Mutating a minibinder against a Cellulophaga response regulator receiver

The target was a response regulator receiver from Cellulophaga, possibly one domain of a larger protein. Its binding site was a helical face, hydrophobic at one end and basic at the other, together with the neighbouring loops.

Target sequence: MIEYVEKACVIDDDPISVFGLKKVLRKTNLCKDIIVYQNGFEAITSLKELLEIKKNLPPIIFLDLNMPIMDGWDFLEDFIKIPETDRENVKIYIISSSVDPRDLLKAKSYSEVNNFFVKPITTTDIQKVIDEISQ

Starting minibinder, 83 residues: QLDLEDFFGEPDEVTSSKGNTLVVAIFPDGDDHVEVFLRNKKTGTAYSSRVKVKNAGDPDTEENLEKIYKKLAKLLEKLEKEQ

Co-folded model of the target and the binder:
């Protein structure tokens, strides 16, 4: 069966969270390939390298907020500095272990963020992503 | 036995922040439990534990996954502390 996108990027330092997300992505057939970065610096550096060699960015990014070195907010700030024409087809989904309303409000302030999910991620959550990209 | 194997499938490998390659597996253990399994691929050190789940016929729920992943996180902490 055909996947909905070629690639999803997961930015999360927690291996258990990554394991869980990979299982629901595989179960729902959202994407063909999964790339994992363990912090915002690794992620933004790799994404910029893709652009330098004229490759497309992953169409979907799952972004954890709480990471060492460079957190999810730091990643977002650097990501939005990428020219819009290079990132306009990328959908960002924030995944958080916290229900802190300040994080939800801050996430809503970024037009680049498509949705906010609380861990653990279920197939129902990923189905919402599928429905959004299939519009 | 319930179909938890279909949701979790084969064991999977993940890399921890300390650079360890971990083999993670989850398989059914009765009608209301799963067994979670975590192994350091390089050293062979492994831990497992039983986790009580609600609605074992529907493992893809926030409540069940929270219990499962919380236990795995505790096993990971133990595994990496003892290395």
């Amino acid at each position: 069966m055909i996947e909905y996108v070629e690639k999803a990027c997961v930015i999360d330092d927690d291996p258990i969270s990554v394991f869980g997300l990979k299982k629901v992505l595989r179960k729902t057939n959202l994407c063909k390939d999964i790339i994992v970065y363990q912090n915002g610096f690794e992620a933004i550096t790799s994404l910029k390298e893709l652009l330098e060699i004229k490759k497309n960015l992953p169409p979907i990014i799952f972004l954890d907020l709480n990471m060492p070195i460079m957190d999810g907010w730091d990643f977002l700030e650097d990501f939005i500095k990428i020219p819009e024409t290079d990132r306009e087809n990328v959908k960002i989904y924030i995944i958080s272990s916290s229900v802190d309303p300040r994080d939800l409000l801050k996430a809503k302030s970024y037009s680049e963020v498509n949705n906010f999910f609380v861990k653990p991620i279920t197939t129902t959550d990923i189905q919402k992503v599928i429905d959004e990209i299939s519009q | 036995q319930l179909d938890l194997e279909d949701f979790f499938g084969e064991p999977d490998e993940v890399t921890s922040s300390k650079g360890n390659t971990l083999v993670v597996a989850i398989f059914p253990d009765g009608d209301d439990h799963v067994e979670v399994f975590l192994r350091n691929k390089k050293t062979g050190t492994a831990y497992s534990s039983r986790v009580k789940v609600k609605n074992a016929g529907d493992p893809d729920t926030e409540e069940n996954l929270e219990k499962i992943y919380k236990k795995l996180a505790k096993l990971l902490e133990k595994l990496e502390k003892e290395q």

In the starting complex, the binder's strands gathered Asp12, Val14, Val24 and Ile26 around target Phe19. Its helix ran from target Pro120 across to Ile16 and Pro15, one of its loops offered backbone hydrogen bonds to target Lys23, and another met target Thr122 and Thr123. All structures and binding outcomes here were computed predictions, and none was measured in an experiment. Each trial mutated the best design so far, called the parent, and was compared with it.

Trial 1. The binder was given E10Y, and the outcome was a large decline in predicted binding. In the parent, the backbone of this loop glutamate hydrogen-bonded to target Lys23. The variant could not be placed reliably on the target, so its contacts were unknown. Tyrosine has the same backbone groups, which suggested that the side chain mattered indirectly, through loop shape or its charge near a basic surface.

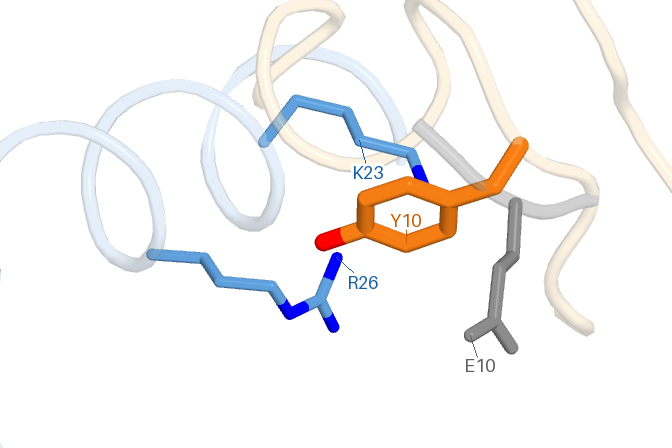
E10Y superimposed on the parent's pose, with the old side chain in gray, the new one in orange and target Lys23 and Arg26 in blue. In every panel, a dashed line is a polar contact in that particular model; a bond that most other predictions lack is treated as absent in the text.

Trial 2. The E13R variant was predicted to be a worse binder than the parent. Glu13, on the binder's first strand, had only grazed target Lys22, whereas the arginine made a backbone hydrogen bond to it. That gain did not explain the decline. Reversing the charge beside a basic stretch of the target may have cost more than the bond returned.

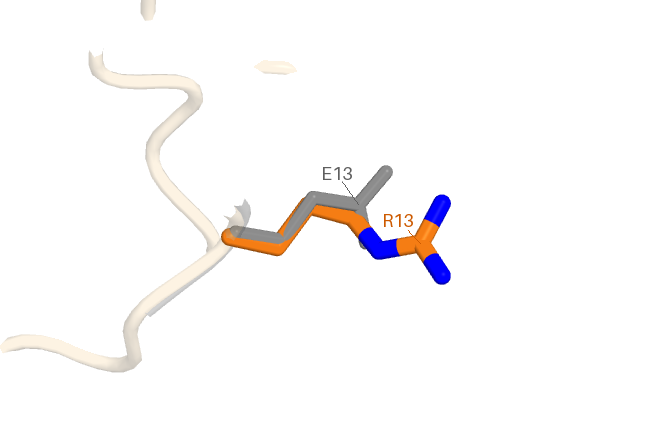
Close-up of E13R, with no target residue near enough to be drawn.

Trial 3. G9E+L72S was modelled next, and it appeared to impair binding severely. Binder Gly9 had sat in the loop at the fringe of target Lys23, while Leu72 in the binder's helix rested against target Ile16. No dependable arrangement of the complex emerged. Either the loss of glycine's backbone freedom or a small polar group at a hydrophobic contact could have been responsible.

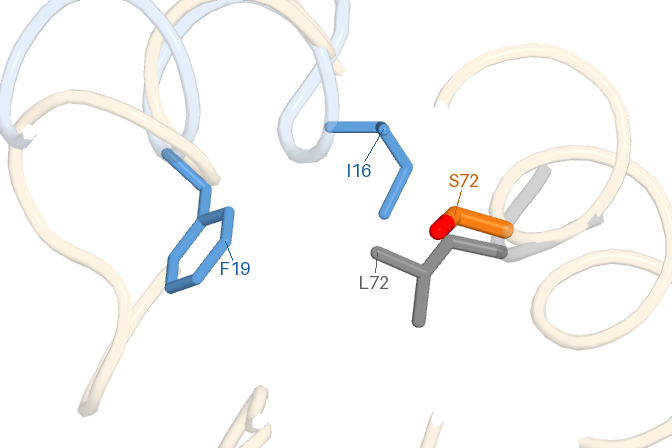
L72S overlaid on the parent's pose, beside target Ile16 and Phe19.

Trial 4. After F8Y+D12N, the modelled interface was plausibly much less stable. Binder Phe8 had made a backbone hydrogen bond to target Lys23, and Asp12 had lain against target Phe19 and Lys23 while forming a salt bridge with Arg26. The variant's position on the target was uncertain. Neutral asparagine cannot keep that salt bridge, making it a reasonable suspect, although the added hydroxyl at position 8 could not be excluded.

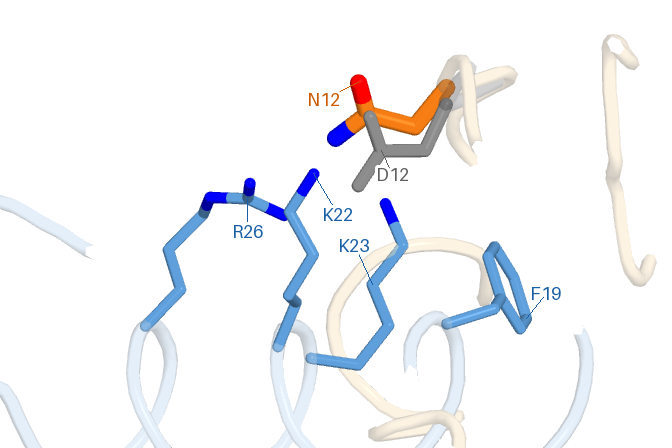
D12N laid onto the parent's pose, with target Phe19, Lys22, Lys23 and Arg26.

Trial 5. Where E10D was made, the binder's predicted affinity slipped. The backbone hydrogen bond to target Lys23 disappeared, and the aspartate found no lasting contact in its place. Since the charge was unchanged, this result and the earlier tyrosine suggested that the loop depended on glutamate's length or backbone preferences, and that acidity alone was insufficient.

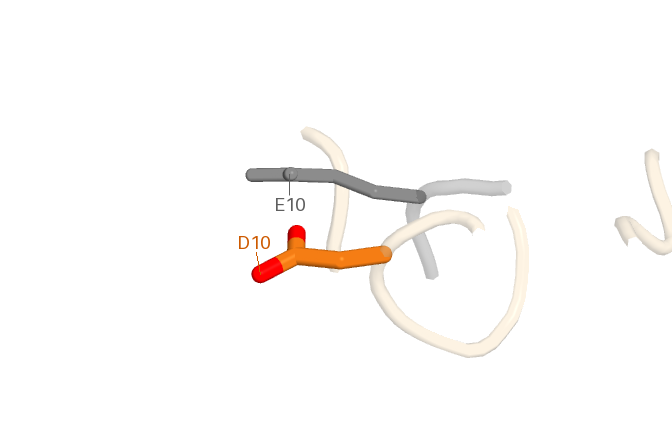
Close-up of E10D, with no target residue within drawing distance.

Trial 6. The mutation D12E was introduced, and the outcome was an improvement in predicted binding. Like the aspartate, this first-strand glutamate lay against target Phe19 and Lys23 and formed a salt bridge with Arg26, but it also packed against target Lys22 and Arg26. The extra methylene probably let it settle along those long side chains while keeping the charges paired. D12E was carried forward.

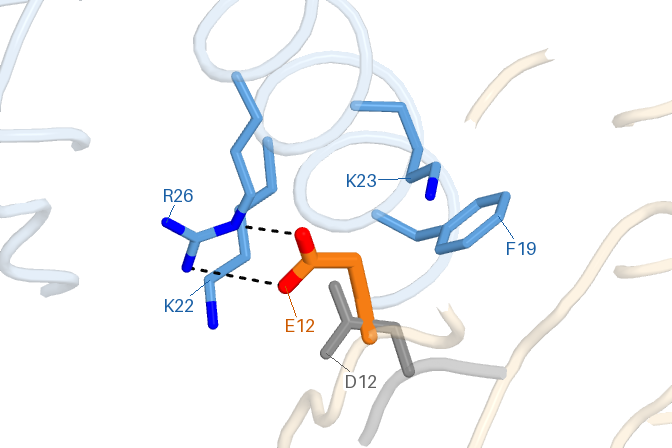
D12E among target Phe19, Lys22, Lys23 and Arg26.

Trial 7. The D6L+L72M variant was computed to bind the target less well than the parent. Binder Asp6, in the loop, had made a backbone hydrogen bond to target Lys27, which the leucine scarcely reached. Met72 retained Leu72's contacts with target Ile16 and Phe19, and binder Glu12 exchanged its packing against target Lys22 for a salt bridge. The lost loop bond was a possible cause, but methionine's greater flexibility could also have contributed.

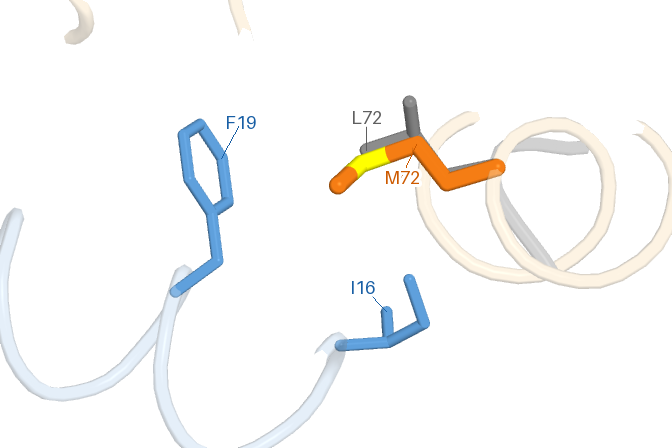
L72M next to target Ile16 and Phe19.

Trial 8. Modelled alone, L72A appeared to weaken binding greatly. The leucine had reached from the binder's helix onto target Ile16 and Phe19, and with alanine there was no trustworthy placement of the binder. This patch probably needed a substantial hydrophobic side chain to cover it, a reading also consistent with the serine and methionine variants.

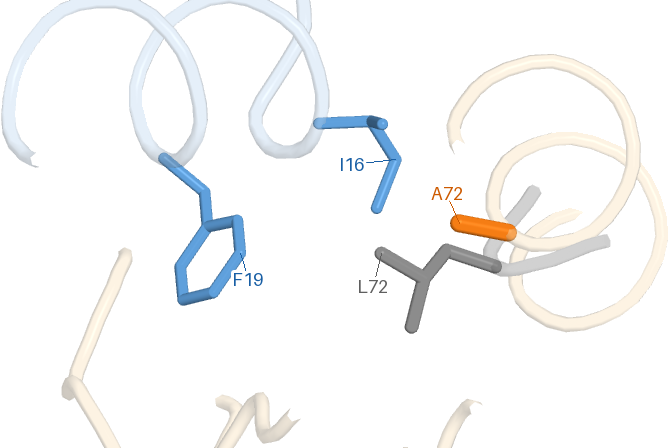
L72A with target Ile16 and Phe19.

Trial 9. The predicted interface after E62K was plausibly more stable. Glu62, in the binder's helix, had simply leaned on target Pro120. Lysine packed against target Pro120 and Thr122, hydrogen-bonded to the backbone of Val118 and Pro120, and formed a salt bridge with Asp125. Its ammonium group can donate to backbone carbonyls and pair with a carboxylate, which likely suited this corner better than another acid. E62K joined D12E in the parent.

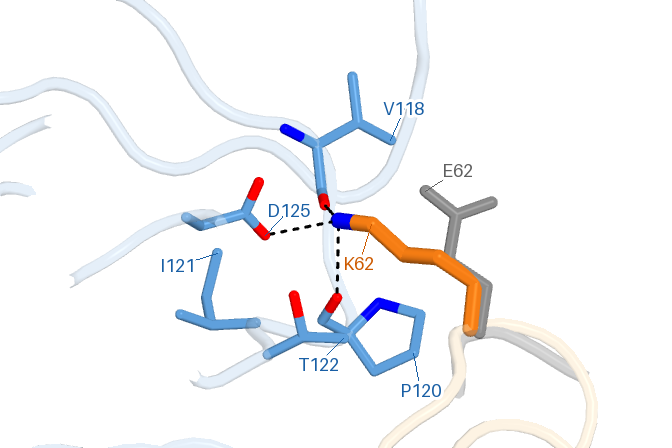
E62K beside target Val118, Pro120, Ile121, Thr122 and Asp125.

Trial 10. With G9P+E12F, expected affinity fell sharply. Binder Gly9 had only brushed target Lys23, but Glu12 had been nestled among target Phe19, Lys22, Lys23 and Arg26. The variant gave no convincing bound structure. Phenylalanine cannot supply the salt bridge to target Arg26, and proline may have distorted the loop, so either or both could have done the damage.

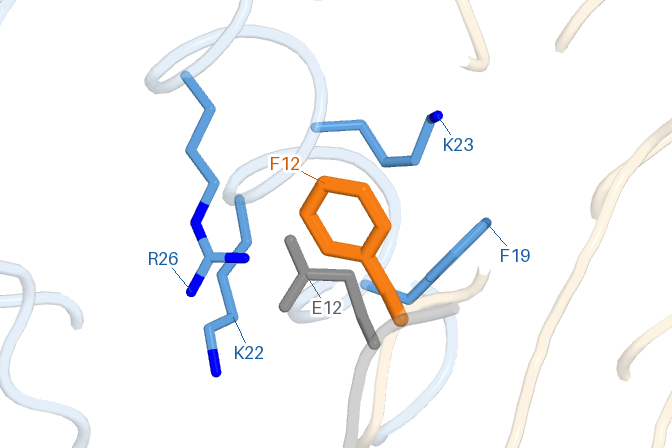
E12F with target Phe19, Lys22, Lys23 and Arg26.

Trial 11. The binder received G9R+D60E, and predicted binding declined steeply. Arg9 remained as peripheral to target Lys23 as glycine had been. The binder's loop residue Asp60 had packed against target Thr122 and Thr123, hydrogen-bonding to both the backbone and side chain of Thr123, whereas glutamate hardly met either threonine. Binder Phe7 also left target Lys27, and binder Leu65 left target Thr122. The short aspartate seemed suited to capping the start of a target helix, although Gly9 was never changed alone and every variant lacking it fared badly.

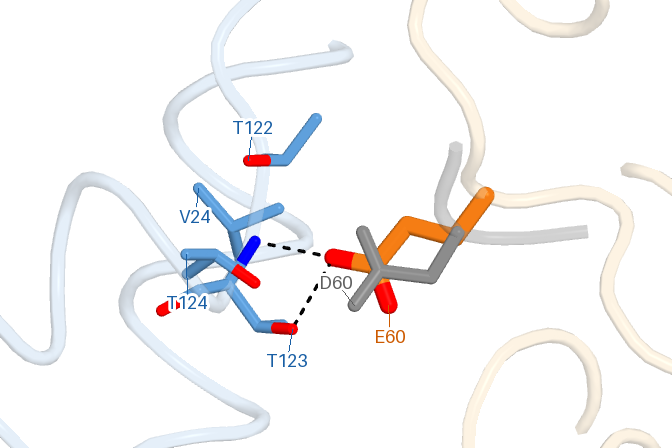
D60E near target Val24, Thr122, Thr123 and Thr124.

Trial 12. The S17R+A73S variant was predicted to be a better binder than the parent. Ser17, in a binder loop, had made only glancing contact with target Gln38. Arginine extended onto target Asp13 and Asp14 and formed a salt bridge with Asp13, while position 73 in the binder's helix stayed at the margin of target Ile16. Reaching the acidic loop was the likelier source of the gain, but neither mutation was tested alone. Both were carried forward.

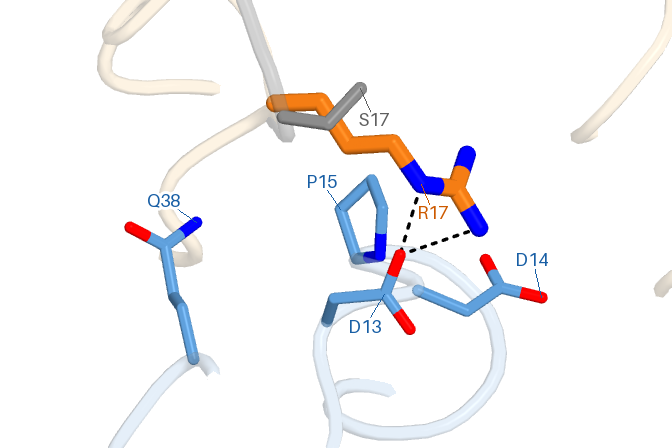
S17R with target Asp13, Asp14, Pro15 and Gln38.

Trial 13. When S16D was modelled, it appeared to leave binding essentially unaffected. Serine and aspartate at this position on the binder's first strand both made a backbone hydrogen bond to target Gln38. A main-chain contact could presumably accommodate either small polar side chain. The parent kept Ser16.

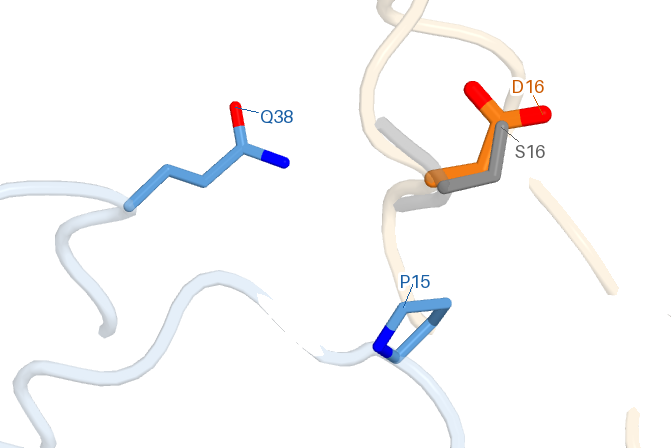
S16D beside target Pro15 and Gln38.

Trial 14. After T15L, the computed interface was plausibly about as stable as before. The leucine, also on the first strand, preserved threonine's backbone hydrogen bond to target Gln38 and added packing against that residue. Laying a hydrophobic group on a polar glutamine probably offered little benefit, and the mutation was not retained.

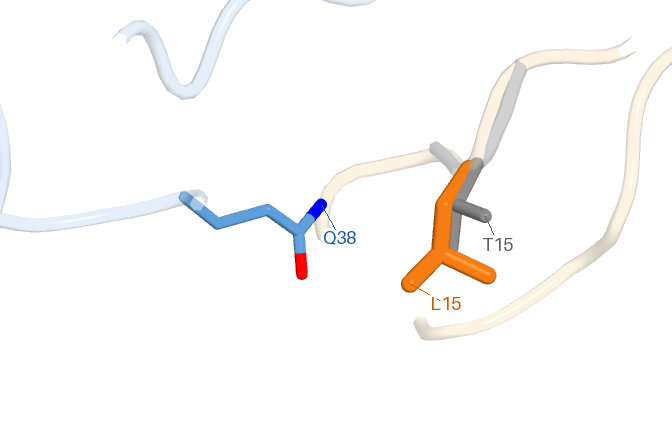
T15L next to target Gln38.

Trial 15. Where S16V was made, predicted affinity dropped a long way. Valine kept the backbone hydrogen bond to target Gln38 and gained contact with target Pro15. However, binder Leu22 lost its own packing against that proline, and binder Arg17 no longer lay against target Asp13 and Asp14. Given that aspartate had been tolerated, the hydrophobic, beta-branched valine may have wedged against the proline and displaced its neighbours.

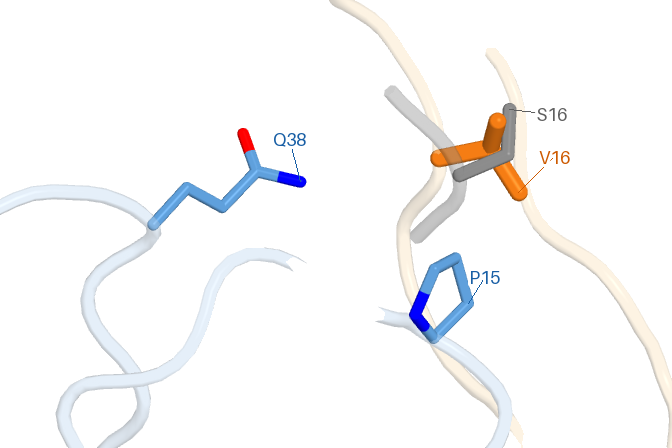
S16V with target Pro15 and Gln38.

Trial 16. The pair E12Q+L65W was introduced, and the outcome was a decline in predicted binding. Binder Gln12 still lay against target Phe19, Lys22 and Lys23 but lost both the packing and the salt bridge with Arg26. In the binder's helix, Leu65 had contacted target Pro120 and Thr122; tryptophan kept the proline, left the threonine and spread onto target Gly20, Lys23 and Val24. Meanwhile, packing was lost between binder Lys62 and target Pro120, and between binder Tyr69 and target Phe19. The missing charge, crowding by the indole, or both may have outweighed the new contacts.

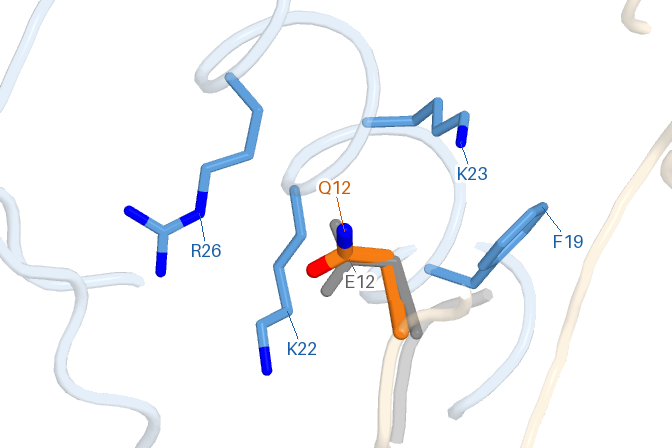
E12Q among target Phe19, Lys22, Lys23 and Arg26.

Trial 17. The F7E variant was predicted to be about as good a binder as the parent. The loop phenylalanine had rested on target Lys23 and Lys27, and glutamate instead made a backbone hydrogen bond to Lys23. That bond, or an acid near a basic surface, may have offset the lost packing. The parent kept Phe7.

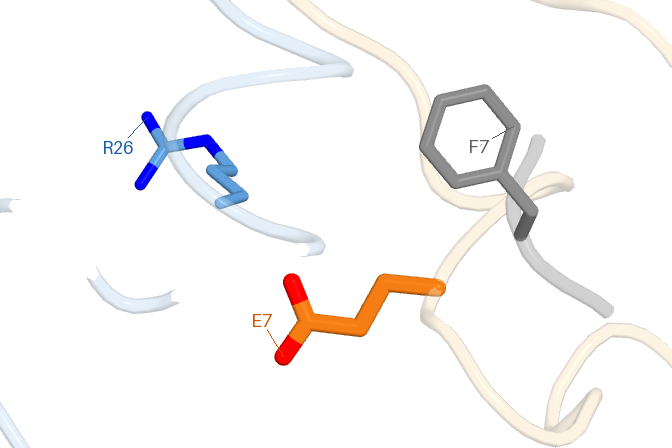
F7E near target Arg26, with the parent superimposed on the variant's pose.

The best design overall came from trial 12 and carried D12E+S17R+E62K+A73S. It was predicted to bind far better than the starting design, and its interface was modelled with confidence.

Final sequence: QLDLEDFFGEPEEVTSRKGNTLVVAIFPDGDDHVEVFLRNKKTGTAYSSRVKVKNAGDPDTKENLEKIYKKLSKLLEKLEKEQ

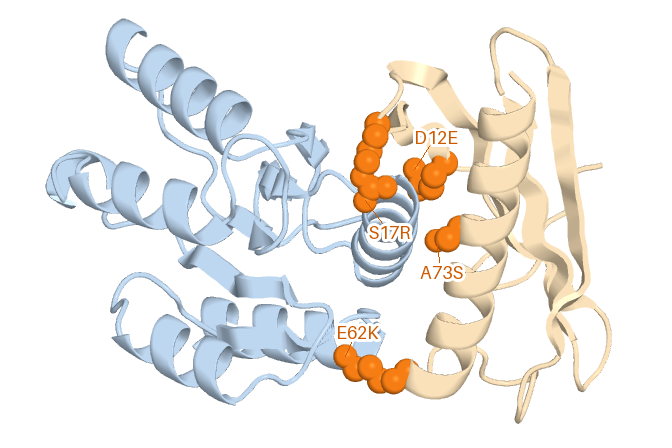
The whole final complex, with the target in pale blue, the binder in pale orange and the side chains that differ from the start as orange spheres.

Taken together, the predictions favored a hydrophobic centre bordered by matched charges. Binder Val14, Leu22, Val24, Ile26, Tyr69, Leu72 and Leu76 covered the patch around target Pro15, Ile16 and Phe19. Of these, only position 72 was varied, and it appeared to need a bulky nonpolar side chain such as leucine. Around that centre, the favored binder residues were Glu12 for target Arg26, Lys62 for target Asp125 and the nearby backbone, and probably Arg17 for target Asp13 and Asp60 for target Thr123. Binder Glu10 was best kept for the loop beside target Lys23, whereas positions 7 and 15 tolerated the substitutions tried.

The predictions argued against shrinking binder position 72, or placing arginine at 13 or valine at 16. Less certainly, because the evidence came from paired mutations, they argued against removing the acid at 12, replacing Gly9, lengthening Asp60 or enlarging Leu65. Side-chain length seemed to matter alongside charge, and a new contact was no assurance of better predicted binding, especially when neighbouring contacts were lost.